Interviewer: The target is a putative transcriptional regulator from Bacillota: MQKRRNFFSACRKKKGKQKEVAKDLGISEVYVRMIENGTFNPGRDLMFKMSRYFDEPIEILFPDLYGSREKH

The starting antibody Fv is: VH: EVQLVESGGGLVRPGRSLRLSCTVSGFTLSDYMMSWVRQAPGKGLEWISFIMGKEDSYTKEYAASVKGRFTISRDDSKNIAYLQMNSLKTEDTAVYYCTRVNLEGPGSDVNTGMDVWGQGTTVTVSS VL: DIQMTQSPSSLSASVGDRVTITCRTSQDDTNVVAWYQQKPGKAPKLLIFDISKLATGVPSRFSGSGSGTVFTLTISSLQPEDFAAYYCQQLQNSQFTFGQGTRLEIK

The two are predicted to dock like this:
């Protein structure tokens, strides 16, 4: 089950508009939007690139991928 | 005129391989996500795989039913998308469609509709 | 497990009737939903994208709506060419998923 990634959205807004962040990350604006909305999951390399870019842990940016449903 | 034409279907024994091709005309393939969808005889639609465009590093995803056996790829310079199908099973028998997905929408909208479909190519896997 | 449940699975109706087909998703508020029509022996054709937007060339008697976990396709006045199979589709968790389909038949 996926939900909009609100903390990711806050981090993205601090960096700029989706178009600008997409350019910085080397991906399309719609891919940023879909990741931010929780519709797409980034691959491992992009996930870590985003973690470095936002200076935030992947667990915080993508809590739905590290959520408690199967936490053990 | 925008067209997708699938080829490479046929009759094959279980355990064998086939490669499907999707020849594209009327648009710039590198700008679009491409997808494969299949339909078993008398059944509904089942999504198989997508491959994103060049800007998104050709990111790929697969349905669980085919992951590890099927590989999607594309050659944008030839305007062709591919589906390599290995270790075929009788349940893979279906008409296989390639589709175009235009993720861009007006303003900030997301468009995930498969707006262009090929005619399909039939794959039959039987002894 | 299918995340997109379509109902009814089949429906008989007359020309001129108003018809509603429903798709339900498991609790994902960020769904992007599309609807397709498929006539026998033909490839599917996109009708509705982004929940409610008509694809090019689709007659205005088709409409889509919904939010949250429930989405509908409505045909306001059936025409003879509308007797076909209909599929909803979502994109979730980097996976496209189709509903099981609804066969709309002439009564």
């Amino acid at each position: 089950m996926q939900k909009r990634r609100n903390f990711f959205s806050a981090c993205r807004k601090k960096k700029g508009k989706q178009k600008e962040v997409a350019k910085d990350l080397g991906i399309s604006e719609v891919y940023v939007r879909m990741i931010e909305n929780g519709t797409f999951n980034p691959g491992r390399d992009l996930m870590f690139k985003m973690s470095r870019y936002f200076d935030e842990p992947i667990e915080i940016l993508f809590p739905d991928l590290y959520g408690s449903r199967e936490k053990h | 005129e925008v067209q997708l034409v699938e080829s490479g279907g046929g009759l094959v024994r279980p355990g064998r391989s086939l490669r499907l091709s999707c020849t594209v005309s009327g648009f710039t393939l590198s700008d679009y996500m491409m997808s494969w969808v299949r339909q078993a005889p008398g059944k509904g639609l089942e999504w198989i795989s997508f491959i994103m465009g060049k800007e998104d590093s050709y990111t790929k995803e697969y349905a669980a039913s085919v992951k590890g056996r099927f590989t999607i790829s594309r050659d944008d310079s030839k305007n062709i998308a591919y589906l390599q199908m290995n270790s075929l099973k009788t349940e893979d028998t279906a008409v296989y469609y390639c589709t175009r997905v235009n993720l861009e929408g007006p303003g900030s909208d997301v468009n995930t509709g498969m707006d262009v479909w090929g005619q399909g190519t039939t794959v039959t896997v039987s002894s | 497990d299918i995340q997109m449940t379509q109902s009814p699975s089949s429906l008989s109706a007359s020309v001129g009737d108003r018809v509603t087909i429903t798709c339900r998703t498991s609790q994902d508020d960020t769904n992007v939903v599309a609807w397709y029509q498929q006539k026998p022996g033909k490839a599917p054709k996109l009708l509705i994208f982004d929940i409610s937007k008509l694809a090019t060339g689709v007659p205005s008697r088709f409409s889509g709506s919904g939010s949250g976990t429930v989405f509908t396709l409505t045909i306001s006045s059936l025409q003879p060419e509308d007797f076909a199979a209909y599929y909803c589709q979502q994109l979730q968790n980097s996976q496209f998923t189709f509903g099981q389909g609804t066969r709309l038949e002439i009564k």

Designer: All structures and binding effects here are computed, and would need experiments to confirm them.

Interviewer: With each chain numbered sequentially, the first trial makes VH Leu103→Thr and VH Ser108→Lys. What happens?

Designer: The pair is predicted to impair binding. VH Leu103 rests against target Val30 and Met34, while VH Ser108 grazes target Arg33. Threonine may cover that hydrophobic patch less well, and lysine may repel the arginine. The variant cannot be placed reliably, so both reasons are inferences.

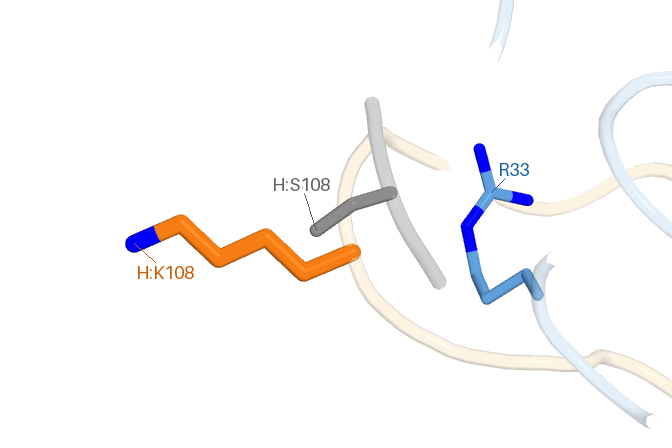
VH Ser108→Lys near target Arg33, overlaid on the parent pose, with the old side chain gray, the new one orange and target residues blue. Only one of the repeated predictions is pictured each time, with dashes for its possible hydrogen bonds; some don't hold up in repeat predictions, and the text doesn't count them.

Interviewer: What about VL Asp28→Arg with VL Ser94→Lys?

Designer: That scores below the parent sequence, meaning the best design so far. VL Asp28 has no persistent target contact, but VL Ser94 hydrogen-bonds to the backbone of target Thr39 and Asn41. A long, charged lysine might disturb that close approach, though the new contacts are uncertain.

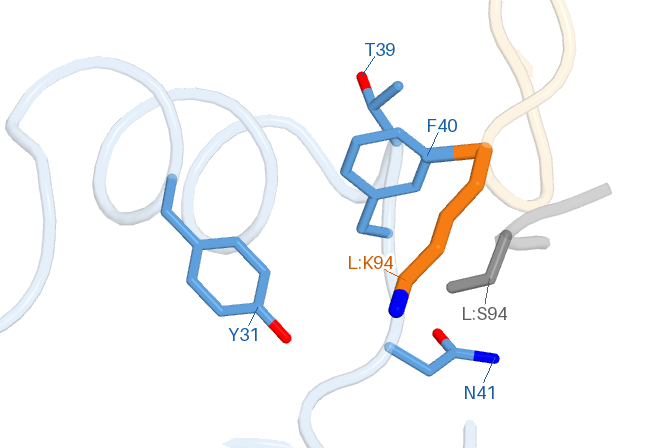
VL Ser94→Lys with target Tyr31, Thr39, Phe40 and Asn41.

Interviewer: And VH Glu55→Phe with VL Leu91→Lys?

Designer: This is predicted to be deleterious. VH Glu55 lies against target Ile27 and Ser28, and VL Leu91 against target Met34, Thr39 and Phe40. No dependable pose emerges, but burying a lysine's charge among those largely nonpolar neighbours could be costly.

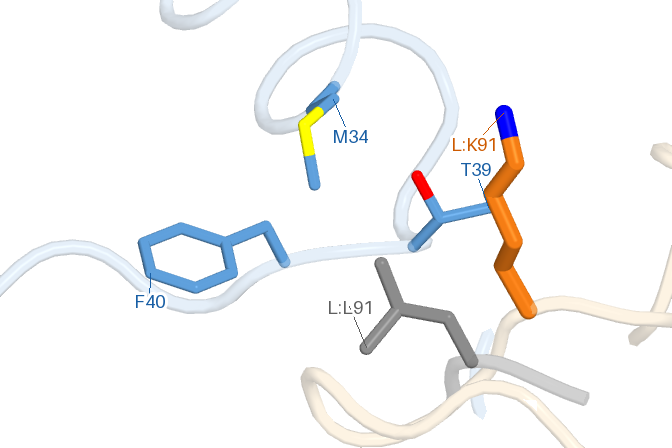
VL Leu91→Lys with target Met34, Thr39 and Phe40.

Interviewer: How do VH Thr112→Asn and VL Asn93→Ser fare?

Designer: They score below the parent sequence. VH Thr112 only brushes target Met34. VL Asn93 hydrogen-bonds to target Gln2 and Asn41, and pairs backbone to backbone with target Thr39. Serine may lack asparagine's reach, but the variant's geometry is unresolved, and either substitution could be responsible.

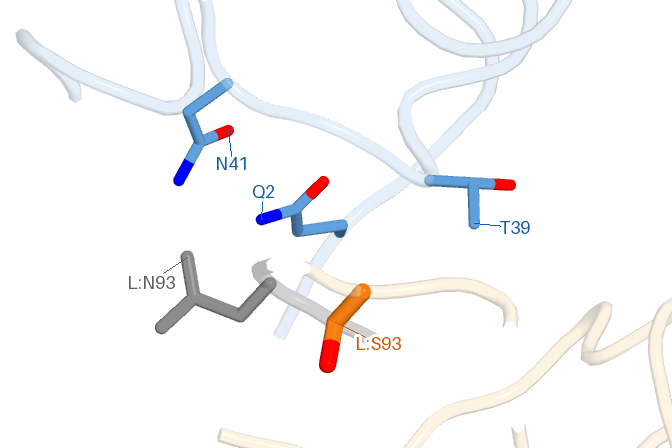
VL Asn93→Ser overlaid on the parent pose, with target Gln2, Thr39 and Asn41.

Interviewer: What do VL Gln27→Thr and VL Thr30→Val do?

Designer: They are predicted to impair binding severely. In CDR-L1, VL Gln27 touches target Met1, while VL Thr30 sits against target Arg4 and Asn37 and hydrogen-bonds to the latter's backbone. Valine has threonine's shape without its hydroxyl, so a lost hydrogen bond is plausible, although there is no reliable structure to show it.

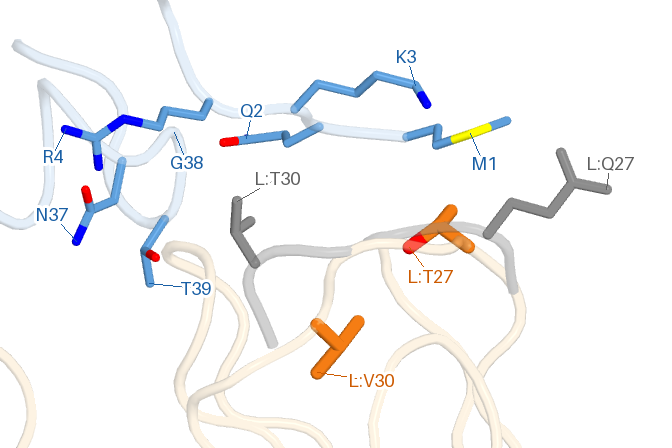
VL Thr30→Val and Gln27→Thr overlaid on the parent pose, with target Met1 to Arg4 and Asn37 to Thr39.

Interviewer: And VH Ser108→Leu with VL Thr30→Tyr?

Designer: That variant scores far below the parent sequence, and its placement is uncertain. Both substitutions enlarge small polar residues. Tyrosine may crowd the space VL Thr30 occupies by target Arg4 and Asn37, while leucine offers no polar side chain to target Arg33.

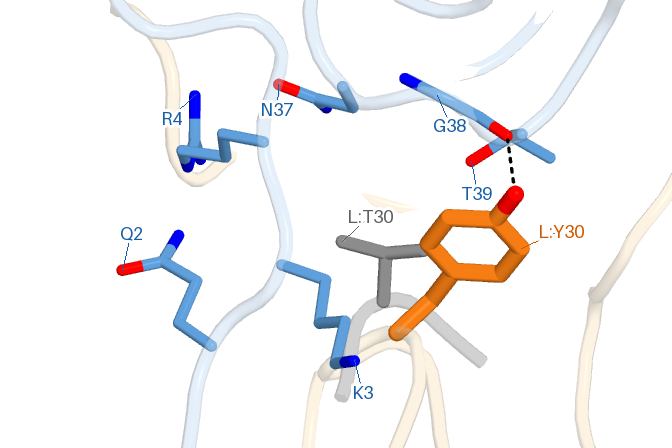
VL Thr30→Tyr with target Gln2 to Arg4 and Asn37 to Thr39.

Interviewer: What comes of VH Met52→Glu and VH Asp56→Glu?

Designer: The combination is predicted to be strongly deleterious. In CDR-H2, VH Met52 lies against target Tyr31 and Phe40. VH Asp56 also touches that tyrosine and hydrogen-bonds to target Ser28, including its backbone. With no trustworthy new pose, I can only infer that charge suits the aromatic patch poorly, or that the longer acid misaligns those bonds.

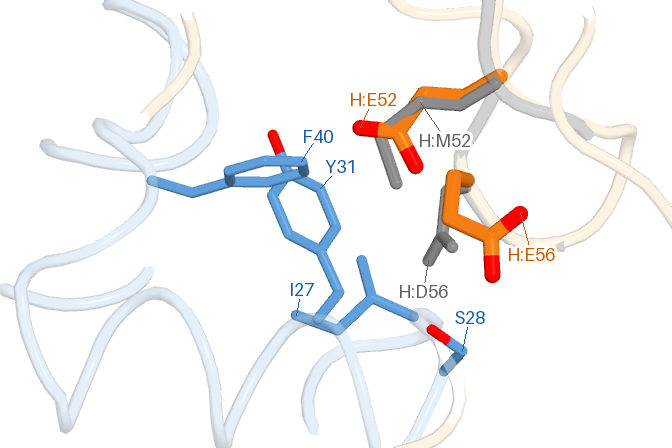
VH Asp56→Glu and Met52→Glu overlaid on the parent pose, with target Ile27, Ser28, Tyr31 and Phe40.

Interviewer: How about VH Thr59→Asp with VL Asp29→Ala?

Designer: It scores below the parent sequence. VH Thr59 has only glancing contact with target Tyr31, as VL Asp29 does with target Gln2 and Lys3. The variant has no settled pose, and these marginal contacts do not explain the drop.

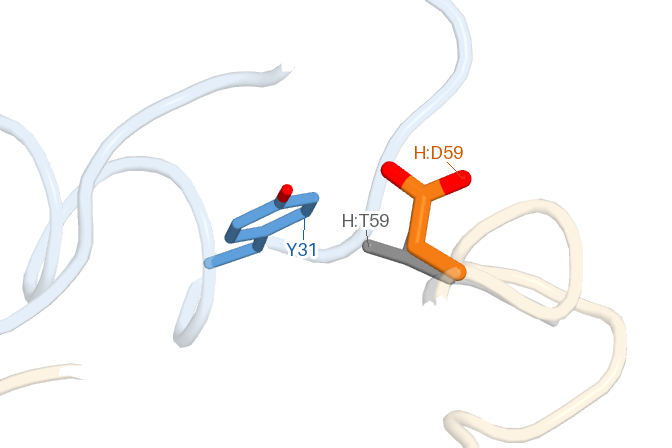
VH Thr59→Asp overlaid on the parent pose, with target Tyr31.

Interviewer: And VH Leu103→Gly with VL Leu91→Tyr?

Designer: Together they are predicted to impair binding. Both leucines contact target Met34. Glycine removes the side chain that also covers target Val30, and tyrosine may be too bulky beside target Thr39 and Phe40. The new arrangement is too uncertain to separate these possibilities.

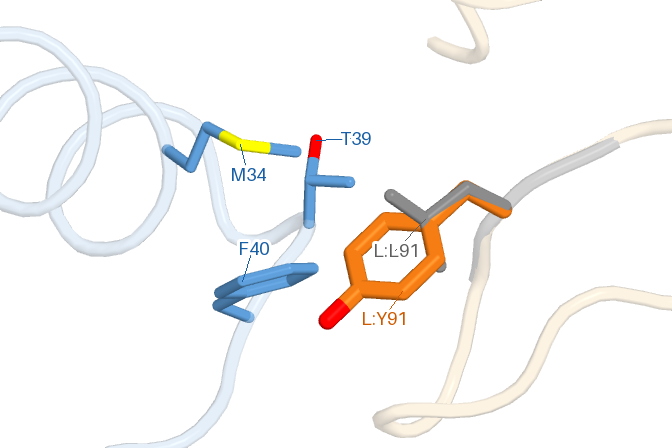
VL Leu91→Tyr overlaid on the parent pose, with target Met34, Thr39 and Phe40.

Interviewer: What about VH Asp56→Leu with VL Thr30→Ser?

Designer: This is predicted to be deleterious, so the starting design remains the parent sequence. Leucine cannot make aspartate's side-chain hydrogen bonds to target Ser28. Serine keeps threonine's hydroxyl but loses a methyl group that may help it fit against target Arg4 and Asn37. Neither new residue can be positioned with confidence.

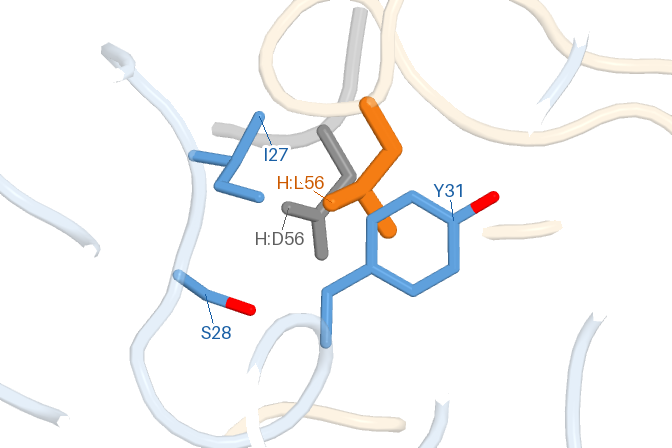
VH Asp56→Leu with target Ile27, Ser28 and Tyr31.

Interviewer: How do VH Asp109→Gly and VL Ser94→Asn fare?

Designer: They are predicted to improve binding, and both carry forward. VL Asn94 loses serine's backbone pairing with target Thr39, but keeps the bond to the target Asn41 backbone and settles against target Phe40 and Asn41. VH position 109 skims target Arg33 before and after. The gain could come from asparagine's added packing or from glycine's freedom within CDR-H3.

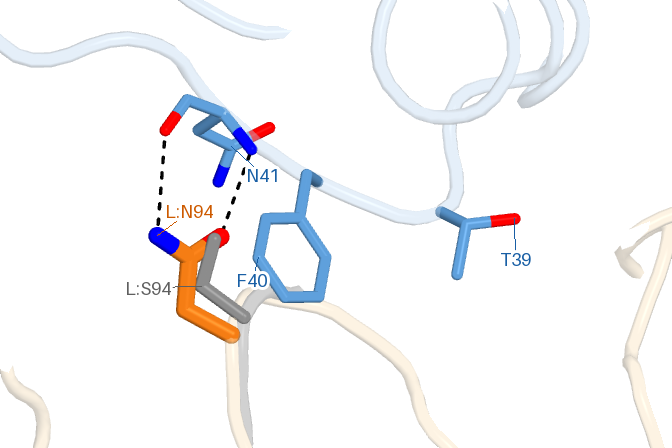
VL Ser94→Asn with target Thr39, Phe40 and Asn41.

Interviewer: What do VL Leu91→Gly and VL Asn93→Ser do?

Designer: They score above the parent sequence and are kept. VL Gly91 gives up most of leucine's contact with target Thr39 and Phe40, while VL Ser93 preserves the backbone pairing with target Thr39. That threonine gains a hydrogen bond from VL Asn31 and packing from VL Gln92, and target Phe40 trades contact with VH Met52 for VL Phe96.

Removing bulk may let the neighbouring residues close in. The same serine appears in an earlier losing pair, so it may simply be tolerated, or its effect may depend on context.

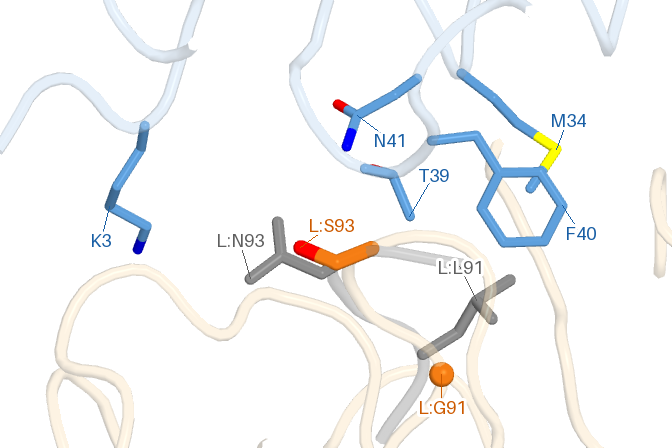
VL Asn93→Ser and Leu91→Gly with target Lys3, Met34, Thr39, Phe40 and Asn41.

Interviewer: And VH Phe50→Tyr with VH Glu55→Leu?

Designer: The pair is predicted to be beneficial and joins the parent sequence. VH Tyr50 keeps an aromatic ring against target Phe40. VH Leu55 contacts target Ser28, where glutamate reaches both Ile27 and Ser28. Shedding a charge beside these uncharged residues may help, but the contacts offer no clear explanation.

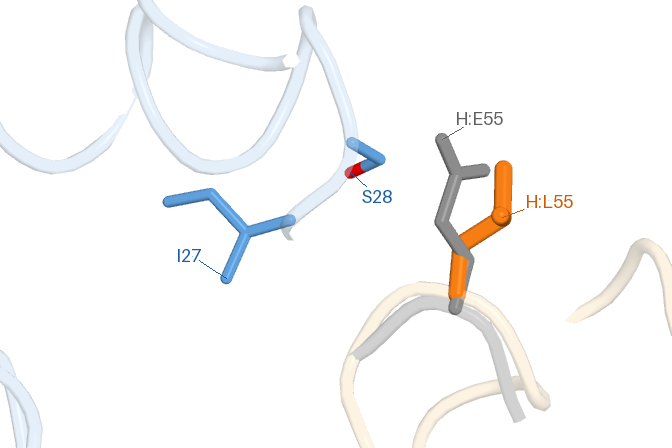
VH Glu55→Leu with target Ile27 and Ser28.

Interviewer: What comes of VH Ser108→Asp with VL Gly91→Leu?

Designer: It scores far below the parent sequence, and neither is kept. By now VH Ser108 hydrogen-bonds through its backbone to target Arg33, whereas aspartate hardly reaches that arginine despite its opposite charge. The restored leucine meets target Thr39 and Phe40, and VH Met52 regains the phenylalanine. However, VL Val32 and Gln92 lose their packing against target Thr39, and VL Gln92 loses its bond to the target Gly38 backbone. Bulk at VL position 91 may hold those neighbours away, though this trial does not isolate it.

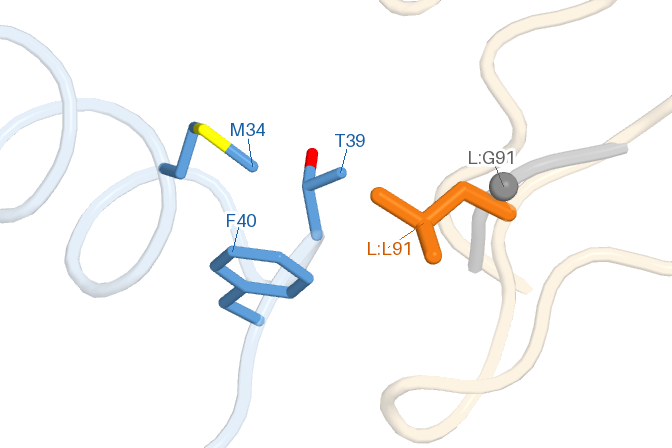
VL Gly91→Leu with target Met34, Thr39 and Phe40.

Interviewer: How about VH Tyr50→Trp with VL Asp29→Thr?

Designer: These are predicted to improve binding, and both carry forward. VH Trp50 stays against target Phe40, which regains VH Met52 and loses VL Phe96. VL Thr29 gives up the packing and salt bridge that aspartate has by now formed with target Lys3, and merely brushes target Gln2. Next door, VL Thr30 gains contact with target Gln2 and a hydrogen bond to target Thr39. The larger ring or the adjusted loop may outweigh the lost charge pair.

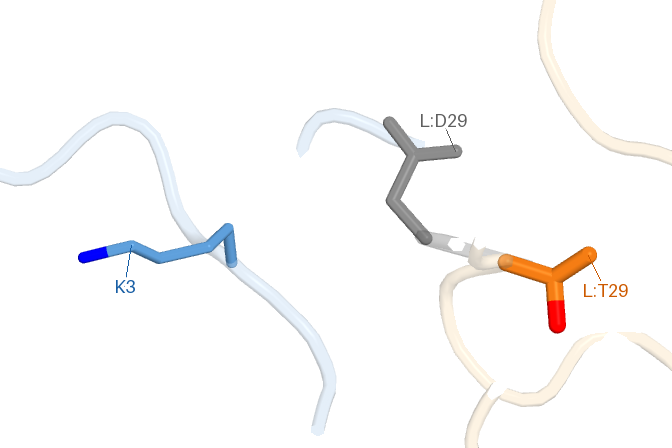
VL Asp29→Thr with target Lys3.

Interviewer: And VH Met52→Leu with VH Glu104→Arg?

Designer: That is predicted to be strongly deleterious, so the parent sequence stands. VH Leu52 retains methionine's contacts with target Tyr31 and Phe40. VH Glu104 lies against target Val30 and forms a salt bridge with target Arg33, whereas VH Arg104 makes no lasting contact.

The pose also shifts. VH Leu103 leaves target Met34, VH Ser108 loses its bond to target Arg33, and VL Thr30 loses packing against target Gln2. New contacts with target Gly26, Met34 and Thr39 apparently fail to compensate. Charge reversal is a likely cause, but leucine may contribute.

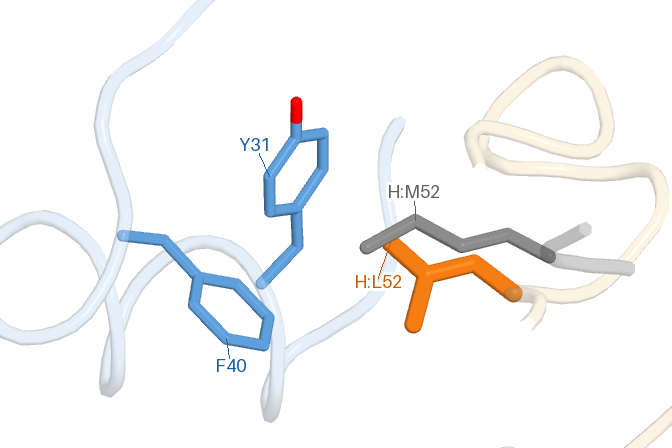
VH Met52→Leu with target Tyr31 and Phe40.

Interviewer: Which design is best overall?

Designer: The one carrying VH Phe50→Trp, Glu55→Leu and Asp109→Gly, with VL Asp29→Thr, Leu91→Gly, Asn93→Ser and Ser94→Asn. It scores far above the start, and its interface is predicted with confidence.

Its sequence is: VH: EVQLVESGGGLVRPGRSLRLSCTVSGFTLSDYMMSWVRQAPGKGLEWISWIMGKLDSYTKEYAASVKGRFTISRDDSKNIAYLQMNSLKTEDTAVYYCTRVNLEGPGSGVNTGMDVWGQGTTVTVSS VL: DIQMTQSPSSLSASVGDRVTITCRTSQDTTNVVAWYQQKPGKAPKLLIFDISKLATGVPSRFSGSGSGTVFTLTISSLQPEDFAAYYCQQGQSNQFTFGQGTRLEIK

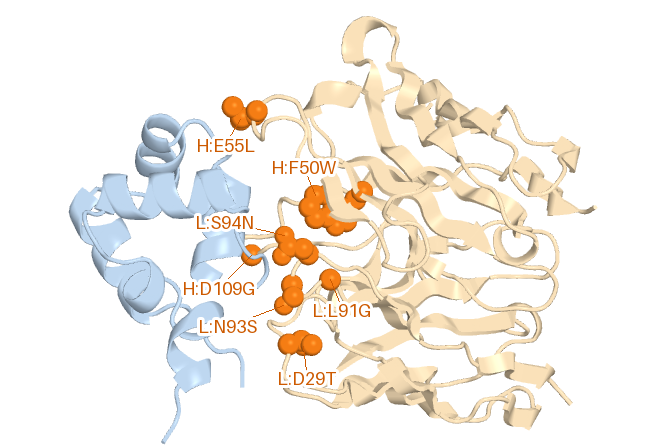
The whole final complex, with the target pale blue, the binder pale orange and side chains that differ from the start as orange spheres.

Interviewer: So what does this target want from a binder?

Designer: The predictions favor nonpolar cover for its hydrophobic residues. VH Met33, Trp50 and Met52 surround target Phe40, with VH Met52 also reaching target Tyr31. VH Leu103 and Val110 between them cover target Val30 and Met34, and VH Leu55 lies against target Ile27 and Ser28 in the final model.

Around that surface, they favor closely fitted polar groups. VH Asp56 hydrogen-bonds to target Ser28, while target Arg33 takes an acid at VH position 104 and backbone bonds from VH Ser108 and Gly109. Compact VL Thr30 links target Gln2 and Thr39, beside VL Val32. VL Gln92, Ser93 and Asn94 bond along the target backbone from Gly38 to Asn41, with VL Gly91 apparently leaving them room.

Because substitutions come in pairs, preferences at single positions remain inferences. The predictions favor avoiding bulk at VL position 91, positive charge near target Arg33, charge against the aromatic patch, a smaller residue at VH position 103, and replacement of VH Asp56 or VL Thr30.